Shaping a nanobody against RecF

How does a binder grip a surface where charged, polar and oily side chains lie side by side? That is the problem at this largely helical site on RecF, a DNA replication and repair protein from Pseudoalteromonas atlantica. Covering such a surface strips away water, and the new contacts must repay that cost.

The target sequence: MKLDSVQIRNLRNLQHVTFKPSHGVNFILGINGSGKSSILEAIHYLGFGRSFRTSKHKNVIQNEQESFTVFCECLEDSTTQRLGLSRSINDTVSVSINGIKGNKVSDLVSLLPVQIFTPQSSDILLGAPKLRRKYIDWCLFHVEHSFLTCSNAYSRLLKHNNALCRKQQVGYANPQRVYWTDLLAQYGSELTEFRNAMMTRLIPLITSNLAQFLPEFCVEISYYRGWEKGLELNEALTKSADRDYKNGYISVGPHKADVRFKISGKPAQEVLSRGQLRMLVAALQLATTQCLMSYTQKTCIFLLDDVGAELDAAKREVFIDRLLESNTQLFVTAIEEHQLEFIDKYQNKKMFHVEHGQVREES

The starting nanobody: EVQLVESGGGLVQPGRSLTLSCAASGFTFLEYSYTWYRQAPGKQRELVAFIYGDSTEYVDSVKGRFTISRDNAKNSIYLQMNSLRPEDTALYYCAAETNDYLEGELSTDYWGQGTQVTVSS

Computed backbone of the complex, before any changes:
Amino acid sequence: MKLDSVQIRNLRNLQHVTFKPSHGVNFILGINGSGKSSILEAIHYLGFGRSFRTSKHKNVIQNEQESFTVFCECLEDSTTQRLGLSRSINDTVSVSINGIKGNKVSDLVSLLPVQIFTPQSSDILLGAPKLRRKYIDWCLFHVEHSFLTCSNAYSRLLKHNNALCRKQQVGYANPQRVYWTDLLAQYGSELTEFRNAMMTRLIPLITSNLAQFLPEFCVEISYYRGWEKGLELNEALTKSADRDYKNGYISVGPHKADVRFKISGKPAQEVLSRGQLRMLVAALQLATTQCLMSYTQKTCIFLLDDVGAELDAAKREVFIDRLLESNTQLFVTAIEEHQLEFIDKYQNKKMFHVEHGQVREES
Amino acid sequence: EVQLVESGGGLVQPGRSLTLSCAASGFTFLEYSYTWYRQAPGKQRELVAFIYGDSTEYVDSVKGRFTISRDNAKNSIYLQMNSLRPEDTALYYCAAETNDYLEGELSTDYWGQGTQVTVSS
Repeated sequence: MKLDSVQIRNLRNLQHVTFKPSHGVNFILGINGSGKSSILEAIHYLGFGRSFRTSKHKNVIQNEQESFTVFCECLEDSTTQRLGLSRSINDTVSVSINGIKGNKVSDLVSLLPVQIFTPQSSDILLGAPKLRRKYIDWCLFHVEHSFLTCSNAYSRLLKHNNALCRKQQVGYANPQRVYWTDLLAQYGSELTEFRNAMMTRLIPLITSNLAQFLPEFCVEISYYRGWEKGLELNEALTKSADRDYKNGYISVGPHKADVRFKISGKPAQEVLSRGQLRMLVAALQLATTQCLMSYTQKTCIFLLDDVGAELDAAKREVFIDRLLESNTQLFVTAIEEHQLEFIDKYQNKKMFHVEHGQVREES
Repeated sequence: EVQLVESGGGLVQPGRSLTLSCAASGFTFLEYSYTWYRQAPGKQRELVAFIYGDSTEYVDSVKGRFTISRDNAKNSIYLQMNSLRPEDTALYYCAAETNDYLEGELSTDYWGQGTQVTVSS
């Protein structure tokens, strides 16, 4: 689904902004503080139900305003969809789909796959395993219709089982603990099957992309499921039970999973420069975009924040070209026009200038 | 903020039925998972049942006797309790928890005040 129009109200310095993006690539120029990242934040909010810049919704609402609103018109198979999200200072969220209110945020997000590449995107590689699990799970959410229910059930059972471990740590045993641990194992095994299948799909795509982006390296990609090989999850949970009760939490399972990247037996983040790590991240995000298109025929909206700071000119062009080949609608921010000198080759493009929270299309 | 109000508790004879209700307000009802807990005198609070979307799970001791359900139009969660036993005597709580559909970790718990169920002859 590609955006035909975007309307933003009371989001940071964007009081009332309306623009009609190209279905191809959209370049957004402006100095720092102009509002260019806030435009990406608005689109990101439609695709995630939250900001990529802050966890505090009040920081997204324009000063002295009660709420912000993001509205868009999208094209899907010649049918126009009208999607809107509003969030108030009292944390009320309203989702509208084709004029009908009372929808779930997950209903909106499932319609509008969004990815973002920012200066912080290298945290996928440098950060905790949770970020690499989120990478896989984003793709599963859009590809695998049973994933959300399974993931939420596992998370609920994990929270409950952790609470049981803490009670037993201080001497309060629950007579139903084996039952709850067996349910955790059931959902944990199902979640792991989804993730294994997804990694089987993603690894060839990542490897192919890396041949173009980092041809001088052979990156070994492996998935650690979160417990010992050769055991079923219920067996692993039984084996760790005494330690888990002593420590007050479940120490094995898909919540401990990770994706590992190695070069000549060493973690890739110890070998690659900062610029090379950004290219590995670009390869990862291109792979999920390719996977989405291959398995669902869904188009991705891809946000490139501050592309001039993150990628050199040649790498910007290659990354944009590969994303457009995957039928992606792009939104690219940059500070200076010379950072985008390669854009004349794109026929389906638009340029926007952002100044003091106002957006002007260049004709 | 979410507010949860339980009702439907009372004194009943063994083998009878009760329906507990949990009315939720303040509002993103559809995004929450909902759980019934109970706490008997002198015992730990235990999870009885939870629901997210169409997915339901129950503690083993109530399987086949209790049914959790939700009515999205009324923003309400129900616990139908059949074939009640004296061991079901407890204060029953409704709880709501948001799932971040891409985080995999629950972020906020909201709790009701509870409704008393007493099963005795």

Every structure here, and every gain, loss or tie, is computed rather than measured. Residues are numbered sequentially along each chain, not by an antibody scheme. All substitutions are in the nanobody, and each variant is built on and compared with the incumbent, the best design so far.

1. The starting design has no reliable placement on RecF, so Y101 in CDR3 has no assignable partners. Does Y101->L make a difference? The calculation is essentially indifferent. Trading the aromatic ring for a branched chain leaves the placement unresolved, and the start remains the incumbent.

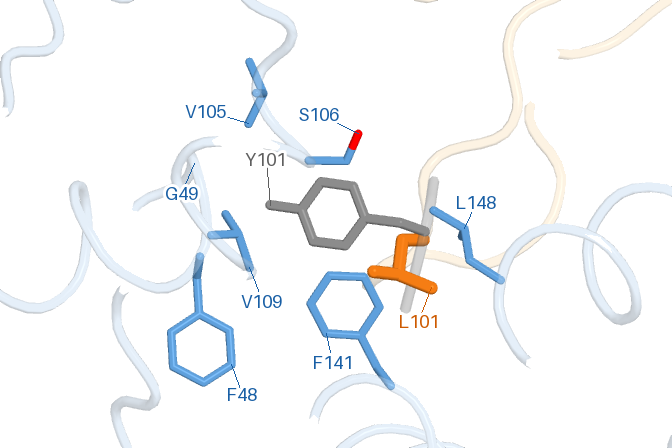
Y101->L near target F48, V105, V109 and F141, with the old side chain gray, the new one orange and target residues blue. These views use one predicted model apiece and draw its polar contacts as dashes; the description keeps to bonds found in a majority of the models.

2. V59 in CDR2 likewise has no defined contacts. What comes of trimming it with V59->A? This variant is strongly favored by the calculation and becomes the incumbent. The nanobody now has a defined pose, with A59 against target W180. A lone methyl group may fit beside that broad ring where branched valine cannot.

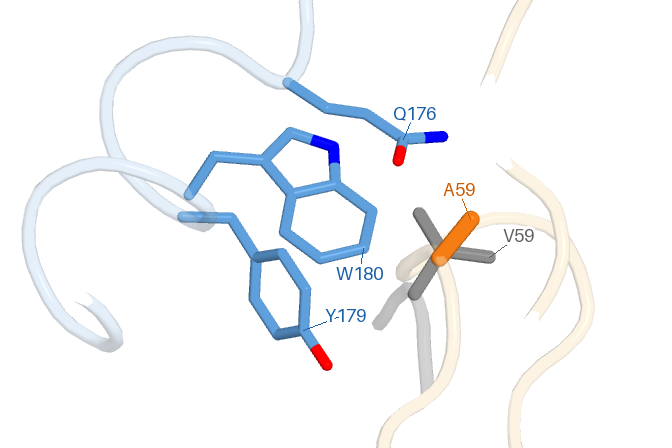
V59->A beside target Q176, Y179 and W180.

3. In CDR3, E103 makes no lasting contact with RecF. Can E103->T matter? The calculation favors it by a wide margin, and it is carried forward. T103 rests against target K134, and its backbone hydrogen-bonds to target S151. The pose also shifts: binder S33 replaces binder Y37 as a hydrogen-bond partner of target R156, and binder D100 pairs with target R50. The gain may owe as much to this rearrangement as to threonine's own contacts.

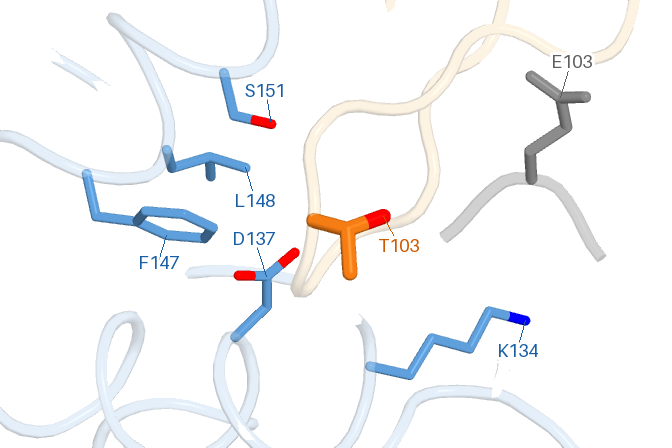
E103->T near target K134, D137 and S151, with the old binder overlaid on the new pose.

4. Farther along CDR3, E105 forms a salt bridge with target K130, while L106 lies against target S155 and R156. How does E105->W/L106->A fare? It is heavily disfavored, and the incumbent stays. No dependable pose remains. Losing a charge pair and a packing side chain together plausibly unseats the loop, though their shares cannot be separated.

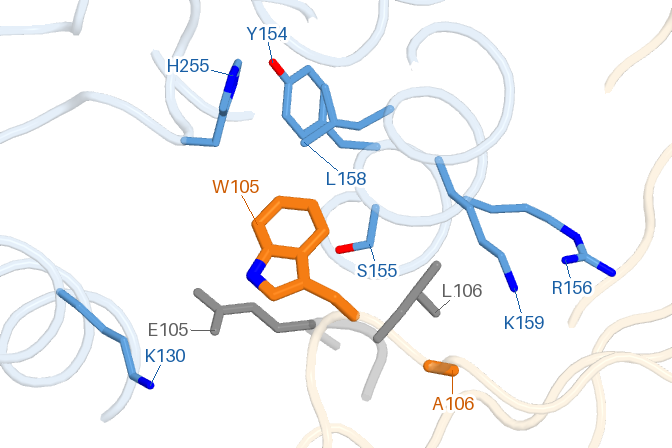
E105->W/L106->A with target K130, S155, R156 and K159.

5. In CDR1, E31 touches target K104 and V105 and hydrogen-bonds to the latter's backbone, while S33 bonds to target R156. What happens with E31->Y/S33->E? The calculation strongly disfavors the pair. Y31 bonds to the backbone of target V93, V95 and N103, and E33 forms a salt bridge with target K104 instead of engaging R156. Binder Q44, F50 and Y52 each lose a packing contact, suggesting that attractive local interactions come at the expense of the wider fit.

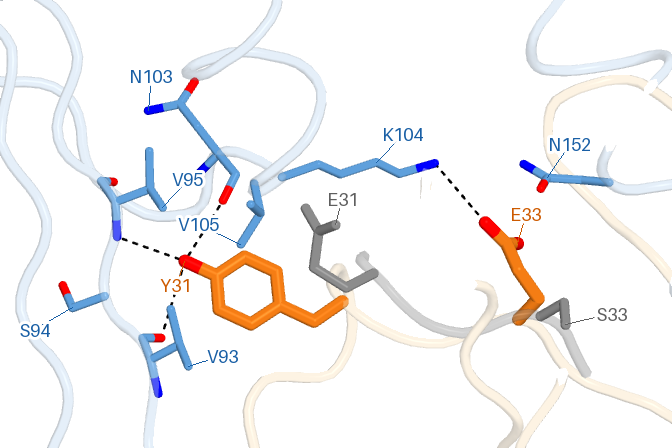
E31->Y/S33->E with target V93, V95, N103 and K104.

6. The incumbent still has S33 bonded to target R156, and its CDR2 residue Y52 covers target L148, T149 and N152. Where does S33->N/Y52->S rank? Far below the incumbent: it is disfavored and has no trustworthy placement. Serine cannot cover the helix as a tyrosine ring does, which is one likely cause, but asparagine at 33 may also contribute.

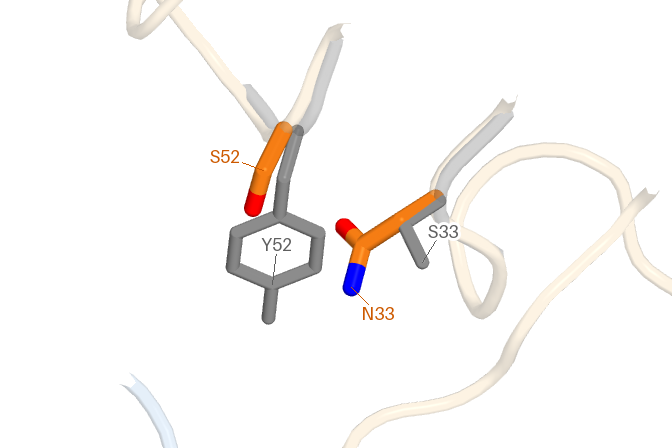
S33->N/Y52->S, with the old binder overlaid on the new pose and no target residue near enough to draw.

7. With S33 facing target R156 and CDR3's Y101 touching target G49 and V105, what does S33->D/Y101->W do? It is favored by the calculation, and both substitutions are kept. D33 makes a salt bridge with target R156. W101 nestles among target F48, V109, W138 and F141 and hydrogen-bonds to the F48 backbone. A short acid suits the arginine, and a large indole suits the hydrophobic cluster, so either or both could explain the gain.

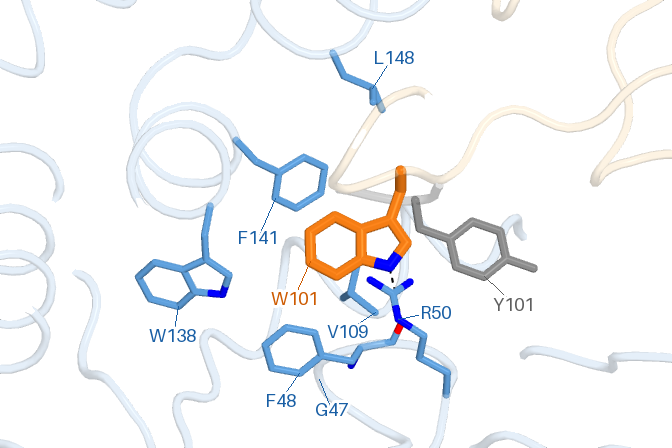
Y101->W among target F48, V109, W138 and F141.

8. A59 sits against target W180, and W101 occupies that hydrophobic cluster. How is A59->N/W101->V received? The calculation disfavors it sharply. N59 still touches target W180, but neighboring binder residues D60 and S61 lose hydrogen bonds to target Q176. V101 contacts target V105 and S106 instead of the aromatic residues. Valine is probably too short to fill tryptophan's place, and asparagine may disturb its neighbors; neither effect is isolated.

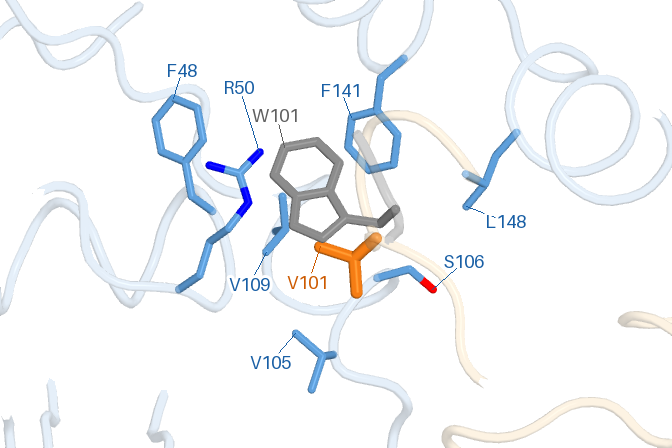
W101->V with target F48, V105, S106 and F141.

9. T28 in CDR1 only grazes target T92 and V93. In CDR3, N99 contacts target N152, and L106 now leans on target R156 and K159. What follows from T28->Q/N99->F/L106->Y? This variant is strongly disfavored, leaving the incumbent in place. Its pose is too uncertain to assign contacts. All three side chains grow, so crowding is possible, but no single one can be blamed.

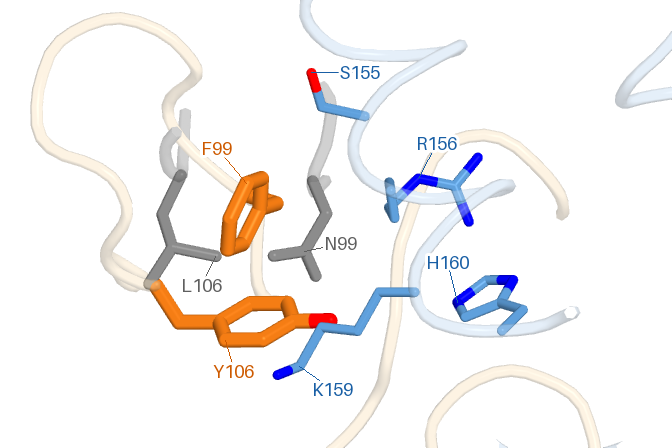
N99->F/L106->Y with target S155, R156, K159 and H160, the old binder overlaid on the new pose.

10. N99 still contacts target N152, and L102 in the same loop touches target F48, K134 and W138. What about N99->F/L102->E? The calculation favors this pair, making it the incumbent. F99 spreads across target L148, S151, N152 and S155. E102 keeps contact with target F48 and K134 and adds salt bridges to target R50 and K134. Broader packing and charge pairing are both plausible contributors. Phenylalanine at 99 is evidently acceptable here, which casts suspicion on the other substitutions in variant 9.

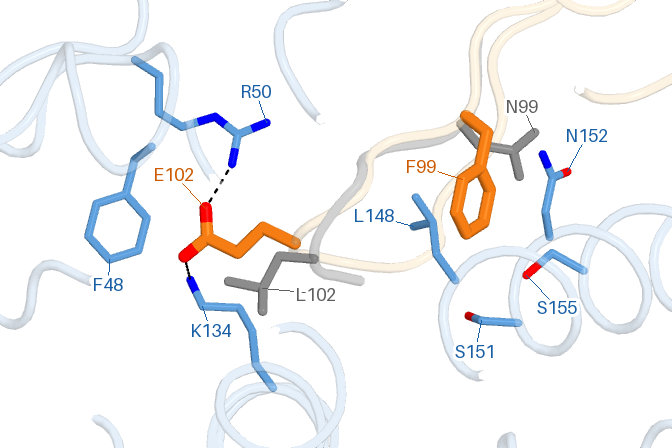
N99->F/L102->E with target F48, R50, K134, L148 and N152.

11. E31 in CDR1 holds target K104 and V105, F50 in CDR2 lies over target R156 and L157, and D100 in CDR3 pairs with target R50. How does E31->Q/F50->D/D100->E compare? It is disfavored by a large margin, and no convincing pose survives. Replacing a packed ring with a small acid is the most drastic change and a reasonable suspect, although the two milder substitutions are not cleared.

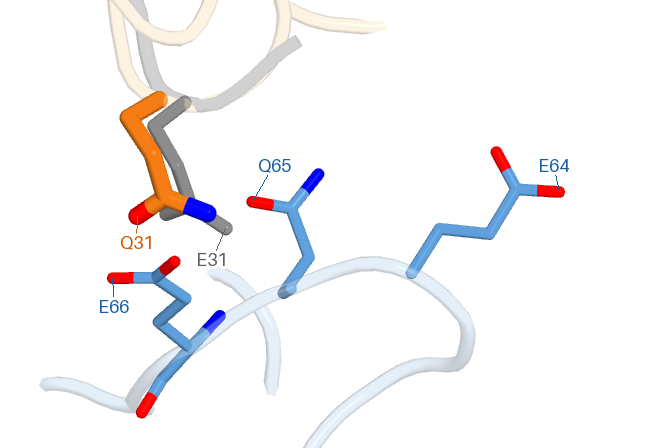
E31->Q near target E64, Q65 and E66, with the old binder overlaid on the new pose.

12. Y52 in CDR2 now covers target T149, N152 and A153 and hydrogen-bonds to target Y187, while E102 in CDR3 bridges target R50 and K134. What is the effect of Y52->Q/E102->W? The calculation strongly disfavors it. Q52 bonds to target R156 and the T149 backbone but no longer to Y187. W102 touches target F48, R50, K134 and W138, yet cannot form salt bridges. The new contacts apparently fail to replace the ring at 52, the charge at 102, or both.

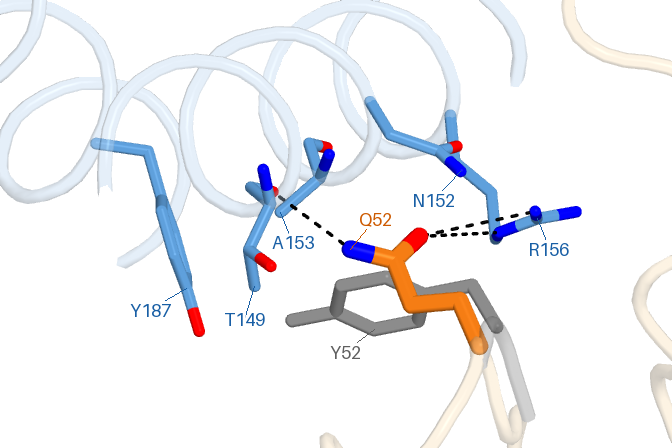
Y52->Q with target T149, N152, A153, R156 and Y187.

13. D100 in CDR3 retains its salt bridge to target R50. Does D100->Y move the ranking? The result is about neutral, so aspartate stays. Y100 finds no steady partner, while elsewhere binder T28 and E31 gain contact with target V93 and binder E97 loses its bridge to target K159. The charge at 100 seems dispensable, perhaps because binder E102 can also pair with target R50.

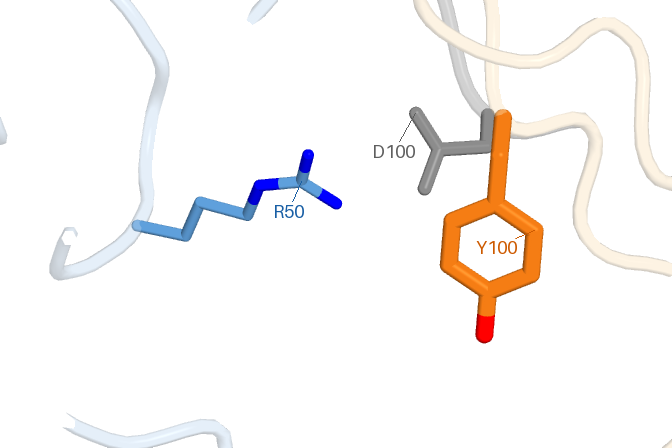
D100->Y beside target R50.

14. F99 in CDR3 spans target L148, S151, N152 and S155. What does F99->L change? It is neither clearly favored nor disfavored, and the incumbent stands. Of those four partners, L99 keeps only N152. The ring's extra reach therefore appears to add little over leucine.

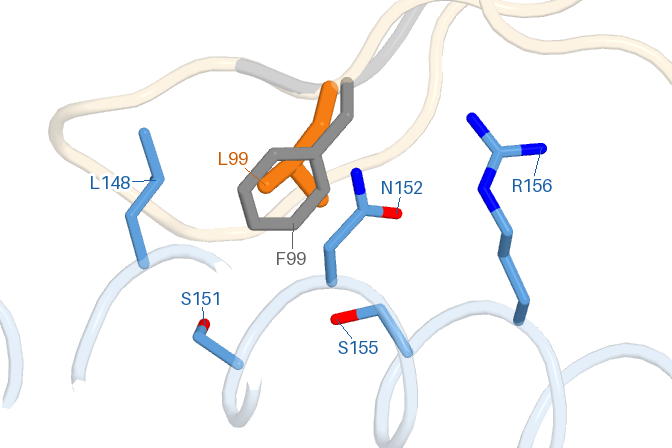
F99->L with target L148, S151, N152 and S155.

The best design overall is variant 10, strongly favored over the start and modelled with a confident interface. It carries S33->D/V59->A/N99->F/Y101->W/L102->E/E103->T.

Its sequence: EVQLVESGGGLVQPGRSLTLSCAASGFTFLEYDYTWYRQAPGKQRELVAFIYGDSTEYADSVKGRFTISRDNAKNSIYLQMNSLRPEDTALYYCAAETFDWETGELSTDYWGQGTQVTVSS

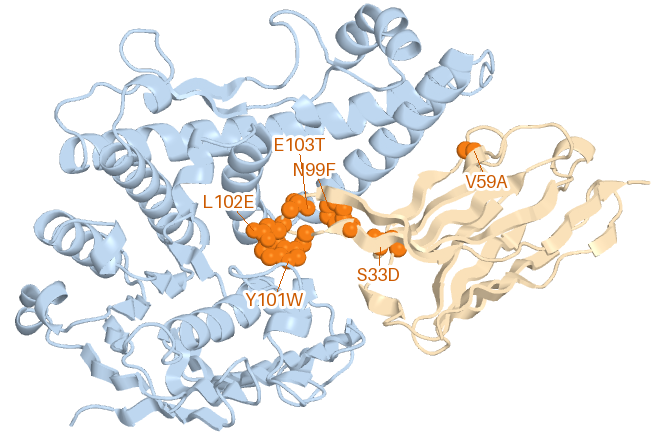
The final complex, with RecF pale blue, the nanobody pale orange and side chains that differ from the start as orange spheres.

What does RecF want from a binder? The clearest predicted preferences, each shown by a single substitution, are alanine over valine at 59, beside target W180, and threonine over glutamate at 103. T103 has no steady contact in the final model, so it may act through loop shape or removal of a charge.

The predictions also favor acids facing the target's basic residues and a large ring in its hydrophobic cluster: binder D33 at target R156, binder E102 at target R50 and K134, and binder W101 among target F48, V109, W138 and F141. Each arrives in a paired substitution, so its individual worth is inferred. Binder E31, F50, Y52, E105 and L106 extend the modelled interface, supported by framework contacts with target K167, Q176 and W180. Position 99 accepts phenylalanine or leucine, and position 100 accepts aspartate or tyrosine.

The predictions disfavor combinations that remove the rings at binder positions 50, 52 or 101, replace the acids at 31, 102 or 105, or resize the leucine at 106. They favor keeping those matches of shape and charge, even over variants that offer new contacts elsewhere.